# Reading an Antibody Interface on an ANTAR-Domain Response Regulator

## The starting design and how it sits

The target is an ANTAR domain-containing response regulator from unclassified Mesotoga; the sequence shown may be one domain of it. The binder is an antibody Fv, with heavy-chain residues marked H: and light-chain residues marked L:. Unprefixed residues belong to the target. Numbering runs sequentially along each chain.

Target sequence: MDNSLNILIAEDEYIVLRGLKETLIGLGHNVIGEAMDGETFVKLALEKDPDLLIVDINLPALSGIEAIERIGKVKLVPSIIVTGYSSEETVKRANSAG

Starting design: VH: QVQLQQSRAELARPGASVKMSCKASGYTFTKYNMQWVKQRPGQALEWIGYIMPANGDSKNNQKFKDKATLTADKSSSTAYMQLSSLTSDDSAVYYCARLGANNVYWGQGTTLTVSS VL: DIVLTQSPAILSVTPGDSVSLSCRASQSVLIFLHWYQQRSHESPRLLITYASTLASGIPSRFSGNGSGTDFTLNINSVETEDFGMYFCQQFYDVPFTFGGGTKLEIK

Backbone model:
């Protein structure tokens, strides 16, 4: 059974963002968008059709929590909020979610 | 194509209640909140609130807290708005709208006339 | 509540003129602003989303710019079908408030 997800990710540290993207792709998921700040993240989440949002709690412009709250006022997207732990932990949580 | 089909015009007496509908098609009804908007003749648009079809939660503008009750029926992909204790100030066109994606989809509007 | 103030209230022009309509927010809404056109007895029509992104099917004579608190809708070379009401709406935070509108009318 194909369980590939369309995932939108947000992280303000480029190396962490790239590592997360490559790991998710290696697990068979599609990373359909990336953001390094909360404003861009909300825009992409509303523009695209993600199955899952993975967002760092600390982002410029809007925090990860503030961004998720605003997205939820428009549409429903499952989300994982990360507190700055390693990308390996984040990937484990994403796989458990779906 | 996304379509929002609203119920027909309503005529009501002061003090009554009315329930109007907005039937959605062309998208997954439970994925998006349904917005409701009021417009009196010749006036600006007023945001009433939204309903979250997935779980039935709603958020109303404080101005409409005791006036409008928003609900949804997932099985029929239909959102509802009930207006209570009607007065002449409630005479308006009421729209449902779906925000999100790269467009906003509006219903055709339901005209409510409240007269004694 | 975030108040949107549109100016001017009425703008009288001749077809072919270029015009700018203003929308000012009482606090920052980042880029989360819609522009709508509304003709008499019709539902609003989305023109611009995210302050500057042209909506599907909208002629390129329409454009938007701004972020934060100050937003502009531009109509380059107004056509006869462009006359009507124009509204802004912020979708940054609930209540998703609207501006009072600008009426674009023929001079």
């Amino acid at each position: 059974m194909d369980n590939s997800l369309n995932i939108l990710i947000a992280e303000d540290e480029y190396i962490v963002l790239r590592g997360l993207k490559e790991t998710l792709i290696g697990l068979g998921h599609n990373v359909i968008g990336e953001a390094m700040d909360g404003e861009t993240f909300v825009k992409l989440a509303l523009e695209k059709d993600p199955d899952l949002l993975i967002v760092d709690i600390n982002l410029p412009a809007l925090s990860g929590i503030e961004a998720i709250e605003r997205i939820g006022k428009v549409k429903l997207v499952p989300s994982i909020i990360v507190t700055g732990y390693s990308s390996e932990e984040t990937v484990k949580r994403a796989n458990s979610a779906g | 194509q996304v379509q929002l089909q609203q119920s027909r015009a309503e005529l009501a007496r002061p003090g009554a209640s009315v329930k109007m509908s907005c039937k959605a098609s062309g998208y997954t009804f439970t994925k998006y909140n349904m917005q409701w908007v009021k417009q009196r003749p010749g006036q600006a648009l007023e945001w009433i609130g939204y309903i979250m079809p997935a779980n039935g939660d709603s958020k109303n503008n404080q101005k409409f807290k005791d006036k409008a009750t928003l609900t949804a029926d997932k099985s029929s992909s239909t959102a509802y708005m009930q207006l209570s204790s009607l007065t002449s100030d409630d005479s308006a066109v009421y729209y449902c709208a779906r925000l999100g994606a790269n467009n906003v989809y509006w219903g055709q509007g339901t005209t409510l006339t409240v007269s004694s | 509540d975030i108040v949107l103030t549109q100016s001017p209230a009425i703008l009288s022009v001749t077809p072919g003129d270029s015009v700018s309509l203003s929308c000012r927010a009482s606090q920052s809404v980042l880029i989360f602003l819609h522009w709508y056109q509304q003709r008499s007895h019709e539902s609003p029509r989305l023109l611009i989303t995210y302050a500057s992104t042209l909506a599907s099917g909208i002629p390129s004579r329409f454009s938007g710019n701004g972020s934060g608190t100050d937003f502009t809708l531009n109509i380059n070379s107004v056509e006869t079908e462009d006359f009507g009401m124009y509204f802004c709406q912020q979708f940054y935070d609930v209540p998703f408030t609207f501006g009072g509108g600008t009426k674009l009318e023929i001079k």

All structures here are computed models, and whether a substitution helps, harms or preserves binding is likewise a computed judgement, not a measurement.

In the starting model, the heavy chain covers the stretch from Gly72 to Leu76. H:Lys31 forms a salt bridge with Asp49, H:Asn33 hydrogen-bonds to the backbone of Gly72 and Lys73, and H:Tyr50 packs against Lys73. The light chain lies over Glu39, Val42, Lys43, Glu47, Leu62 and Arg70. L:Leu30, L:Ile31 and L:Phe32 gather around Glu39, while L:Asp93 pairs with Lys73. This is the first parent sequence.

## Light-chain loops and the tip of CDR-H1

Problem: Two light-chain substitutions arrive together, L:Y50R in CDR-L2 and L:F91W in CDR-L3. Is the pair expected to be affinity-enhancing or affinity-reducing?

Solution: It is expected to be strongly reducing, so the parent sequence stays. L:Tyr50 had packed on Lys43 and Glu47, and L:Phe91 on Leu46; with both changed, the model finds no trustworthy placement. Arginine may be repelled by Lys43, but the pair cannot be separated.

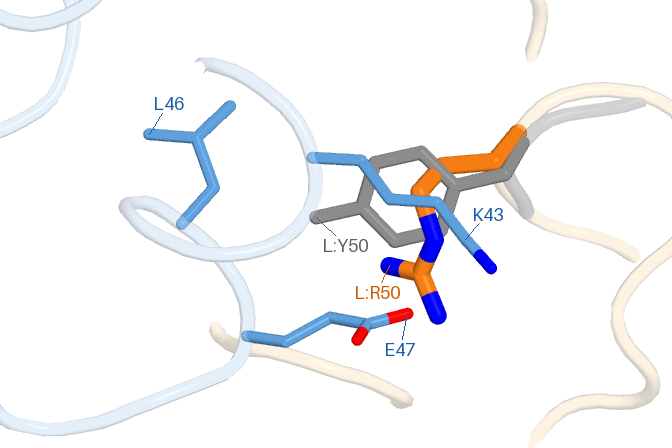
L:Y50R laid onto the parent's pose, with the old side chain gray, the new one orange and the target's Lys43, Leu46 and Glu47 blue. Only one of the repeated predictions is pictured each time, with dashes for its possible hydrogen bonds; a bond that most other predictions lack is treated as absent in the text.

Problem: The next design combines H:K31Y in CDR-H1 with L:D93N in CDR-L3. Would these substitutions disrupt binding to the target?

Solution: Yes, binding is predicted to be severely disrupted, and the parent sequence is retained. H:Lys31 had a salt bridge with Asp49, and L:Asp93 had one with Lys73. Neither replacement carries a charge to keep its pairing, a likely reason the modelled pose becomes unreliable. Which loss matters more is unknown.

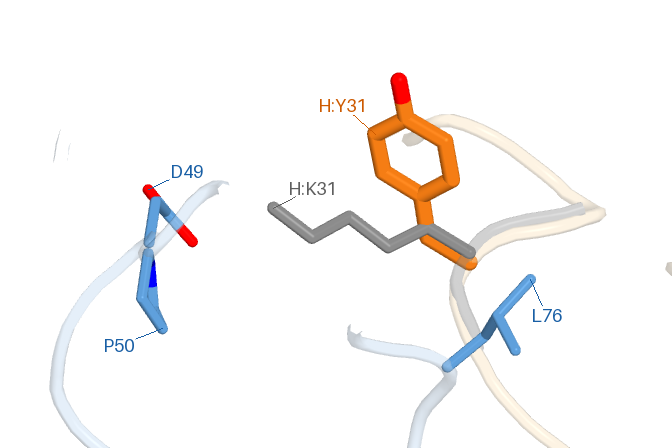
H:K31Y beside the target's Asp49, Pro50 and Leu76.

Problem: Two hydrophobic side chains are trimmed: L:L30V in CDR-L1 and L:F96V in CDR-L3. Is this variant worth pursuing for binding?

Solution: No, it is predicted to bind far worse, and the parent sequence stands. L:Leu30 had packed on Glu39 and Leu62, and L:Phe96 on Val74. Valine is smaller than either original, so lost packing may explain the uncertain pose, though the two effects are tangled.

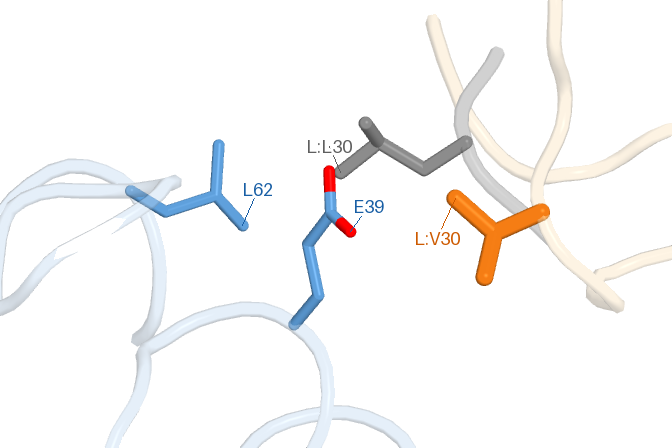
L:L30V near the target's Glu39 and Leu62.

## The third loops of both chains

Problem: H:L99K in CDR-H3 is joined by L:Y92D in CDR-L3. Do they confer improved recognition of the target?

Solution: Yes, predicted recognition improves, and this design becomes the parent sequence. L:Tyr92 had packed on Leu62 and Arg70 and hydrogen-bonded to Arg70; L:Asp92 instead makes a salt bridge with Arg70, a natural match of opposite charges. H:Lys99 now packs on Val74, which H:Leu99 only grazed. H:Ala101 gives up a backbone hydrogen bond with Leu46 but packs on Glu47, and L:Phe91 loses its contact with Leu46. The gain belongs to the pair, not demonstrably to either half.

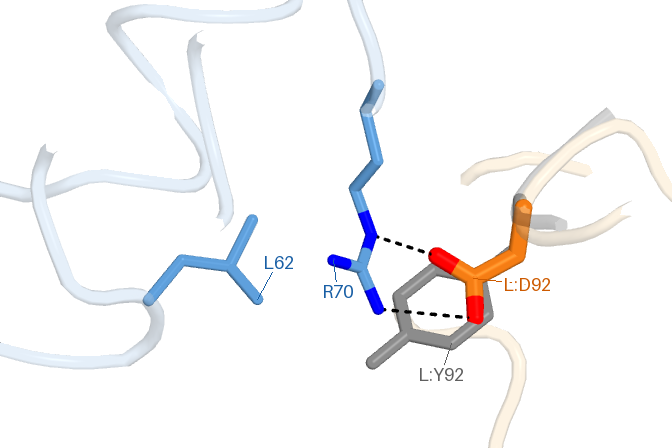
L:Y92D beside the target's Leu62 and Arg70.

## Asn33 and its surroundings

Problem: Briefly: H:N33D, a single substitution in CDR-H1, and binding?

Solution: It is predicted to impair binding badly, so the parent sequence is unchanged. The side chain of H:Asn33 had hydrogen-bonded to the backbone of Gly72 and Lys73, and the residue also packed on Val74. Aspartate is close in size but negatively charged; that charge is the probable culprit in the loss of a dependable pose.

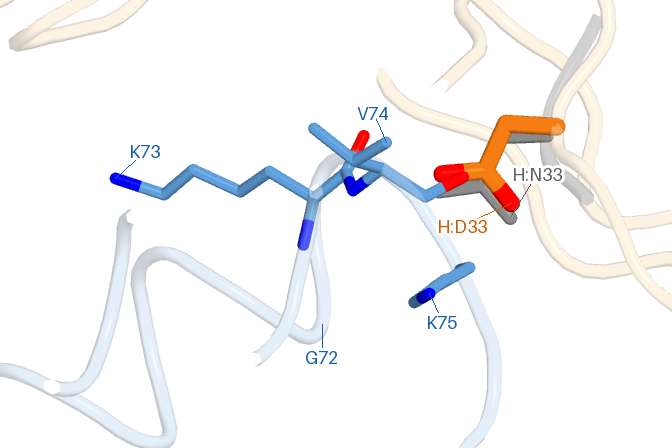
H:N33D laid onto the parent's pose, with the target's Gly72, Lys73, Val74 and Lys75.

Problem: L:L30I in CDR-L1 is paired with L:D92F in CDR-L3. Is the combination expected to be affinity-enhancing or affinity-reducing?

Solution: Strongly reducing, by prediction; the parent sequence carries on. L:Leu30 had packed on Leu62, and L:Asp92 had held its salt bridge with Arg70. Phenylalanine cannot supply that charge, which may be why the model loses its grip on the pose, but L:L30I could also contribute.

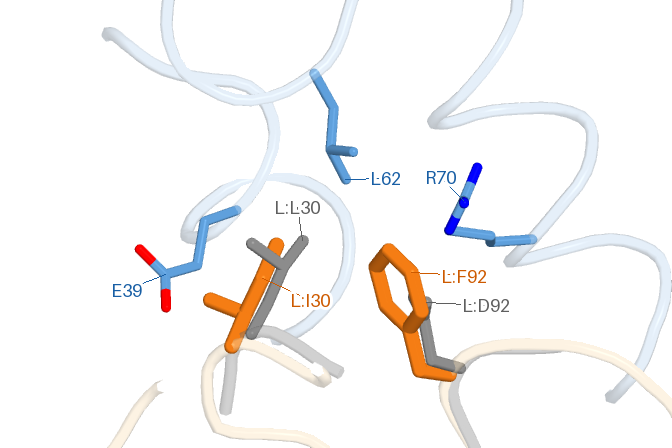
L:D92F and L:L30I with the target's Glu39, Leu62 and Arg70.

Problem: H:Y50P in CDR-H2 comes with L:F96L in CDR-L3. Would they disrupt binding to the target?

Solution: Yes, a large disruption is predicted, and the parent sequence remains. Both original side chains had packed on Lys73. The pair removes two aromatic rings from around one lysine, a plausible cause of the unsettled pose, with the blame shared until each is tested alone.

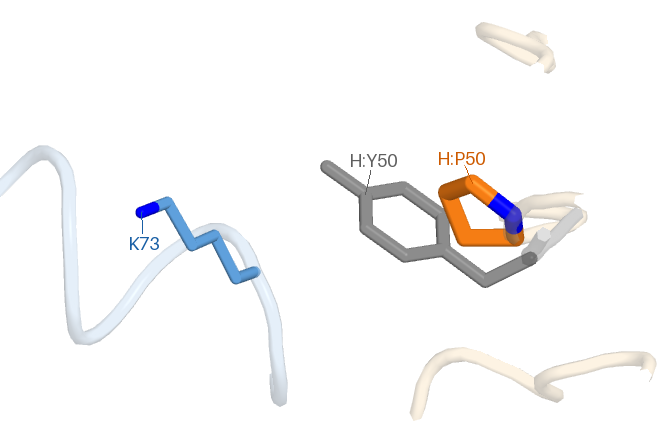
H:Y50P beside the target's Lys73.

## CDR-L1, beside Glu39 and Leu62

Problem: A single substitution, L:L30H, puts histidine in CDR-L1. Is this variant worth pursuing for binding?

Solution: Yes, it is predicted to bind better, and it becomes the parent sequence. L:Leu30 had packed only on Leu62; L:His30 packs on both Glu39 and Leu62, and neighbouring L:Phe32 now reaches Leu62 too. Histidine is both polar and aromatic, which may suit a spot shared by an acidic and a greasy residue.

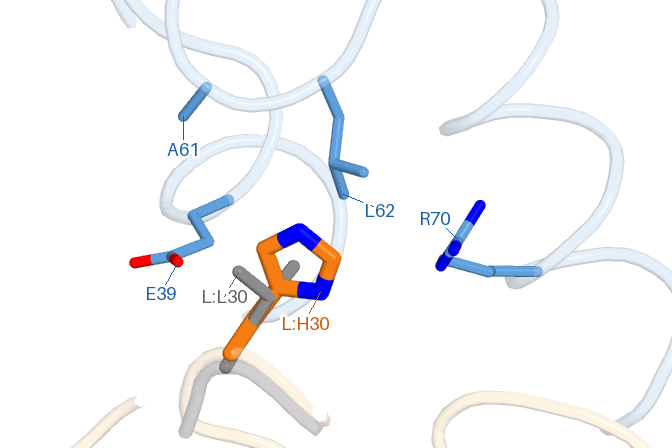
L:L30H with the target's Glu39, Ala61, Leu62 and Arg70.

Problem: Next door, L:I31T exchanges a hydrophobic side chain for a small polar one. Does it confer improved recognition of the target?

Solution: No, recognition is predicted to worsen greatly, and the parent sequence holds. Yet the contacts look richer: L:Ile31 had only brushed Glu39 and Lys43, whereas L:Thr31 hydrogen-bonds to Glu39 through both backbone and side chain, and the backbone of L:Asp92 gains a hydrogen bond to Arg70. The contacts do not explain this result.

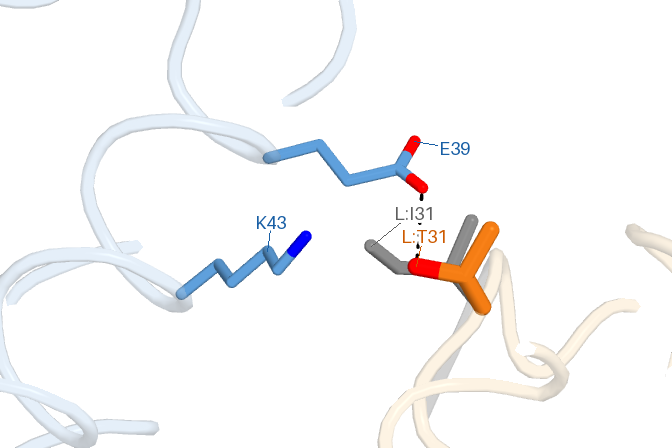
L:I31T near the target's Glu39 and Lys43.

## CDR-H1, along Gly72 to Leu76

Problem: Briefly: H:N33D in CDR-H1 together with L:H30W in CDR-L1, and binding?

Solution: The pair is predicted to impair it severely; the parent sequence is kept. H:Asn33 loses its assured hydrogen bonds to Gly72 and Lys73, and L:His30 its packing on Glu39 and Leu62, as the pose becomes doubtful. H:N33D was already harmful alone in an earlier parent, so this says little about tryptophan at L:30.

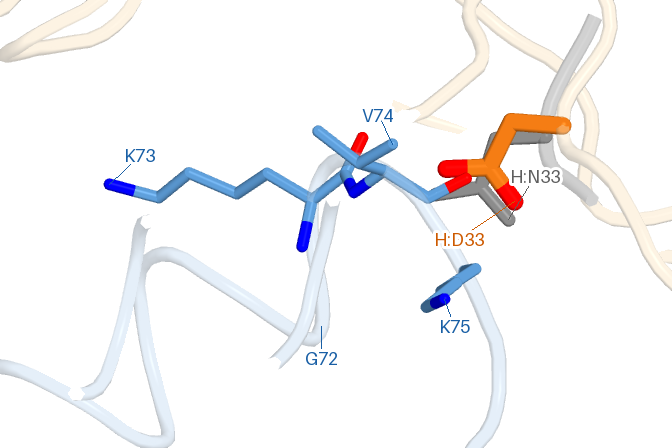
H:N33D laid onto the parent's pose, with the target's Gly72, Lys73, Val74 and Lys75.

Problem: Now H:N33D stands alone, in a parent sequence that carries L:His30. Is it expected to be affinity-enhancing or affinity-reducing?

Solution: It is expected to be strongly reducing, and the parent sequence stays put. The same hydrogen bonds to Gly72 and Lys73 and the same packing on Val74 are no longer reliably modelled. Again, the added negative charge is the likeliest reason.

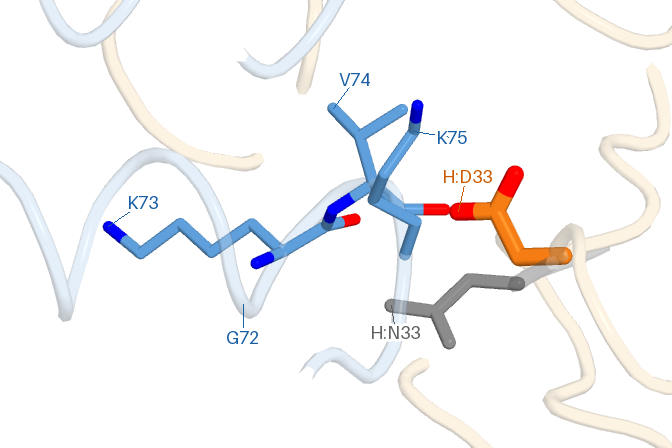
H:N33D with the target's Gly72, Lys73, Val74 and Lys75.

Problem: H:T30V, also in CDR-H1, swaps a polar side chain for a hydrophobic one of similar size. Would it disrupt binding to the target?

Solution: No, predicted binding looks essentially undisturbed, and the parent sequence is not replaced. Both H:Thr30 and H:Val30 merely skim Leu76, so there is little here to gain or lose. L:Ile31 picks up packing on Lys43, without visible benefit.

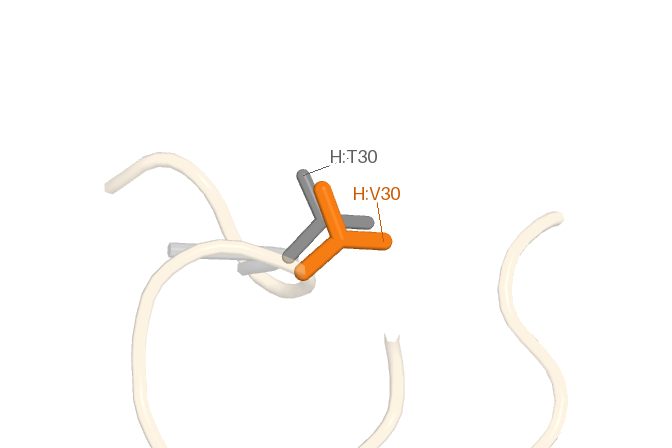
H:T30V, with no target residue close enough to be drawn.

## Aromatic positions, and Asn33 again

Problem: L:F32Y adds a single hydroxyl group to an aromatic side chain in CDR-L1. Is the variant worth pursuing for binding?

Solution: No, it is predicted to bind far worse, leaving the parent sequence in place. L:Phe32 had packed on Glu39, Val42 and Leu62, and the variant has no convincing pose. The extra polar group may sit poorly in this partly hydrophobic setting.

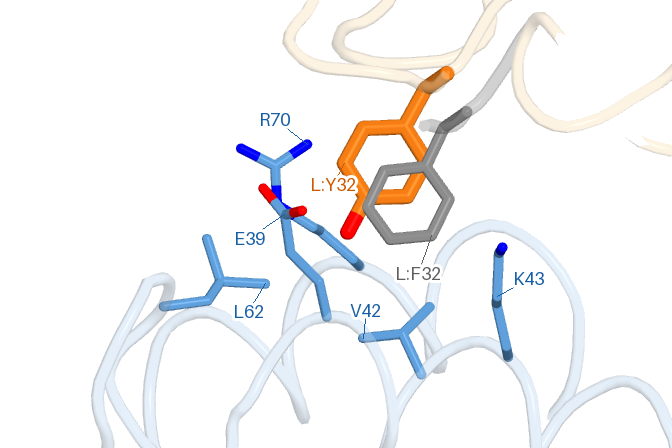
L:F32Y with the target's Glu39, Val42, Lys43, Leu62 and Arg70.

Problem: H:Y50D places an acidic side chain in CDR-H2. Does it confer improved recognition of the target?

Solution: No, recognition is predicted to worsen markedly, and the parent sequence continues. H:Tyr50 had packed on Lys73; H:Asp50 hardly meets it, and no salt bridge appears. H:Asn33 also loses its hydrogen bond to Gly72, while H:Met52 gains packing on Lys75. Losing the large aromatic surface probably outweighs the attraction of opposite charges.

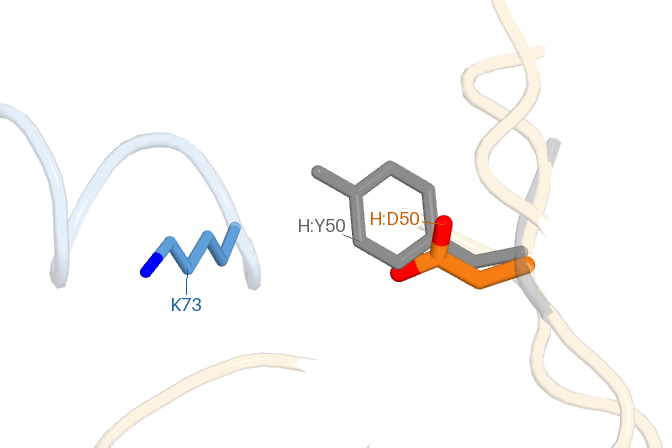
H:Y50D beside the target's Lys73.

Problem: Briefly: H:N33S, a smaller polar side chain in CDR-H1, and binding?

Solution: No real effect is predicted, so the parent sequence is not replaced. H:Asn33 had hydrogen-bonded to the backbone of Gly72 and Lys73; H:Ser33 does so to Lys73 and Val74, keeping the packing on Val74. The backbone of L:Asp92 also gains a hydrogen bond to Arg70. A small, uncharged polar group seems to be enough here.

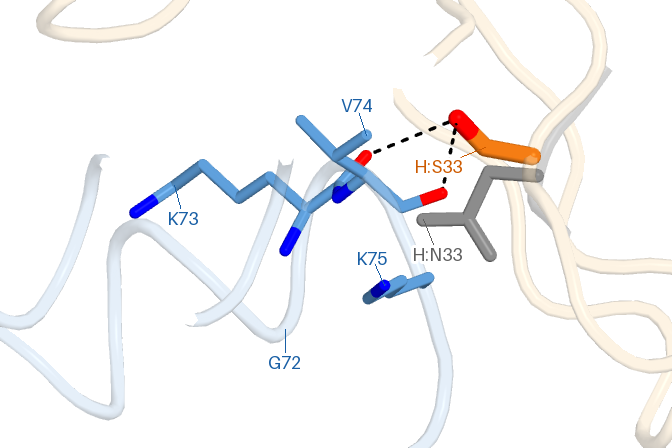
H:N33S with the target's Gly72, Lys73, Val74 and Lys75.

## The final design and what this target wants

The best design overall is the parent sequence carrying H:L99K, L:Y92D and L:L30H, predicted to be far better than the start.

Final design: VH: QVQLQQSRAELARPGASVKMSCKASGYTFTKYNMQWVKQRPGQALEWIGYIMPANGDSKNNQKFKDKATLTADKSSSTAYMQLSSLTSDDSAVYYCARKGANNVYWGQGTTLTVSS VL: DIVLTQSPAILSVTPGDSVSLSCRASQSVHIFLHWYQQRSHESPRLLITYASTLASGIPSRFSGNGSGTDFTLNINSVETEDFGMYFCQQFDDVPFTFGGGTKLEIK

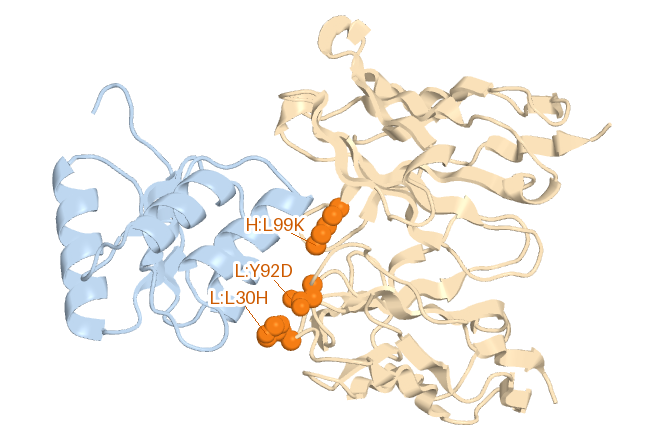
The whole final complex, target pale blue and binder pale orange, with the side chains that differ from the start as orange spheres.

The predictions favor a binder that answers the target's charges and keeps its aromatic packing. Position H:33 calls for a small, neutral polar side chain facing the backbone around Lys73: asparagine and serine fare alike, while aspartate fails each time. H:Tyr50 is best left aromatic against Lys73, since aspartate alone is harmful there.

On the light chain, histidine suits position 30, between Glu39 and Leu62, and phenylalanine suits position 32, where even tyrosine is poorly tolerated. L:Ile31 should also stay, although its contacts do not show why.

Other lessons are more tentative because substitutions came in pairs. An acidic L:Asp92 opposite Arg70 looks favorable, as does H:Lys99 near Val74. Keeping H:Lys31 opposite Asp49, L:Asp93 opposite Lys73, and the aromatic L:Tyr50, L:Phe91 and L:Phe96 is the cautious choice. H:Thr30, at the edge, appears free to vary, at least to valine.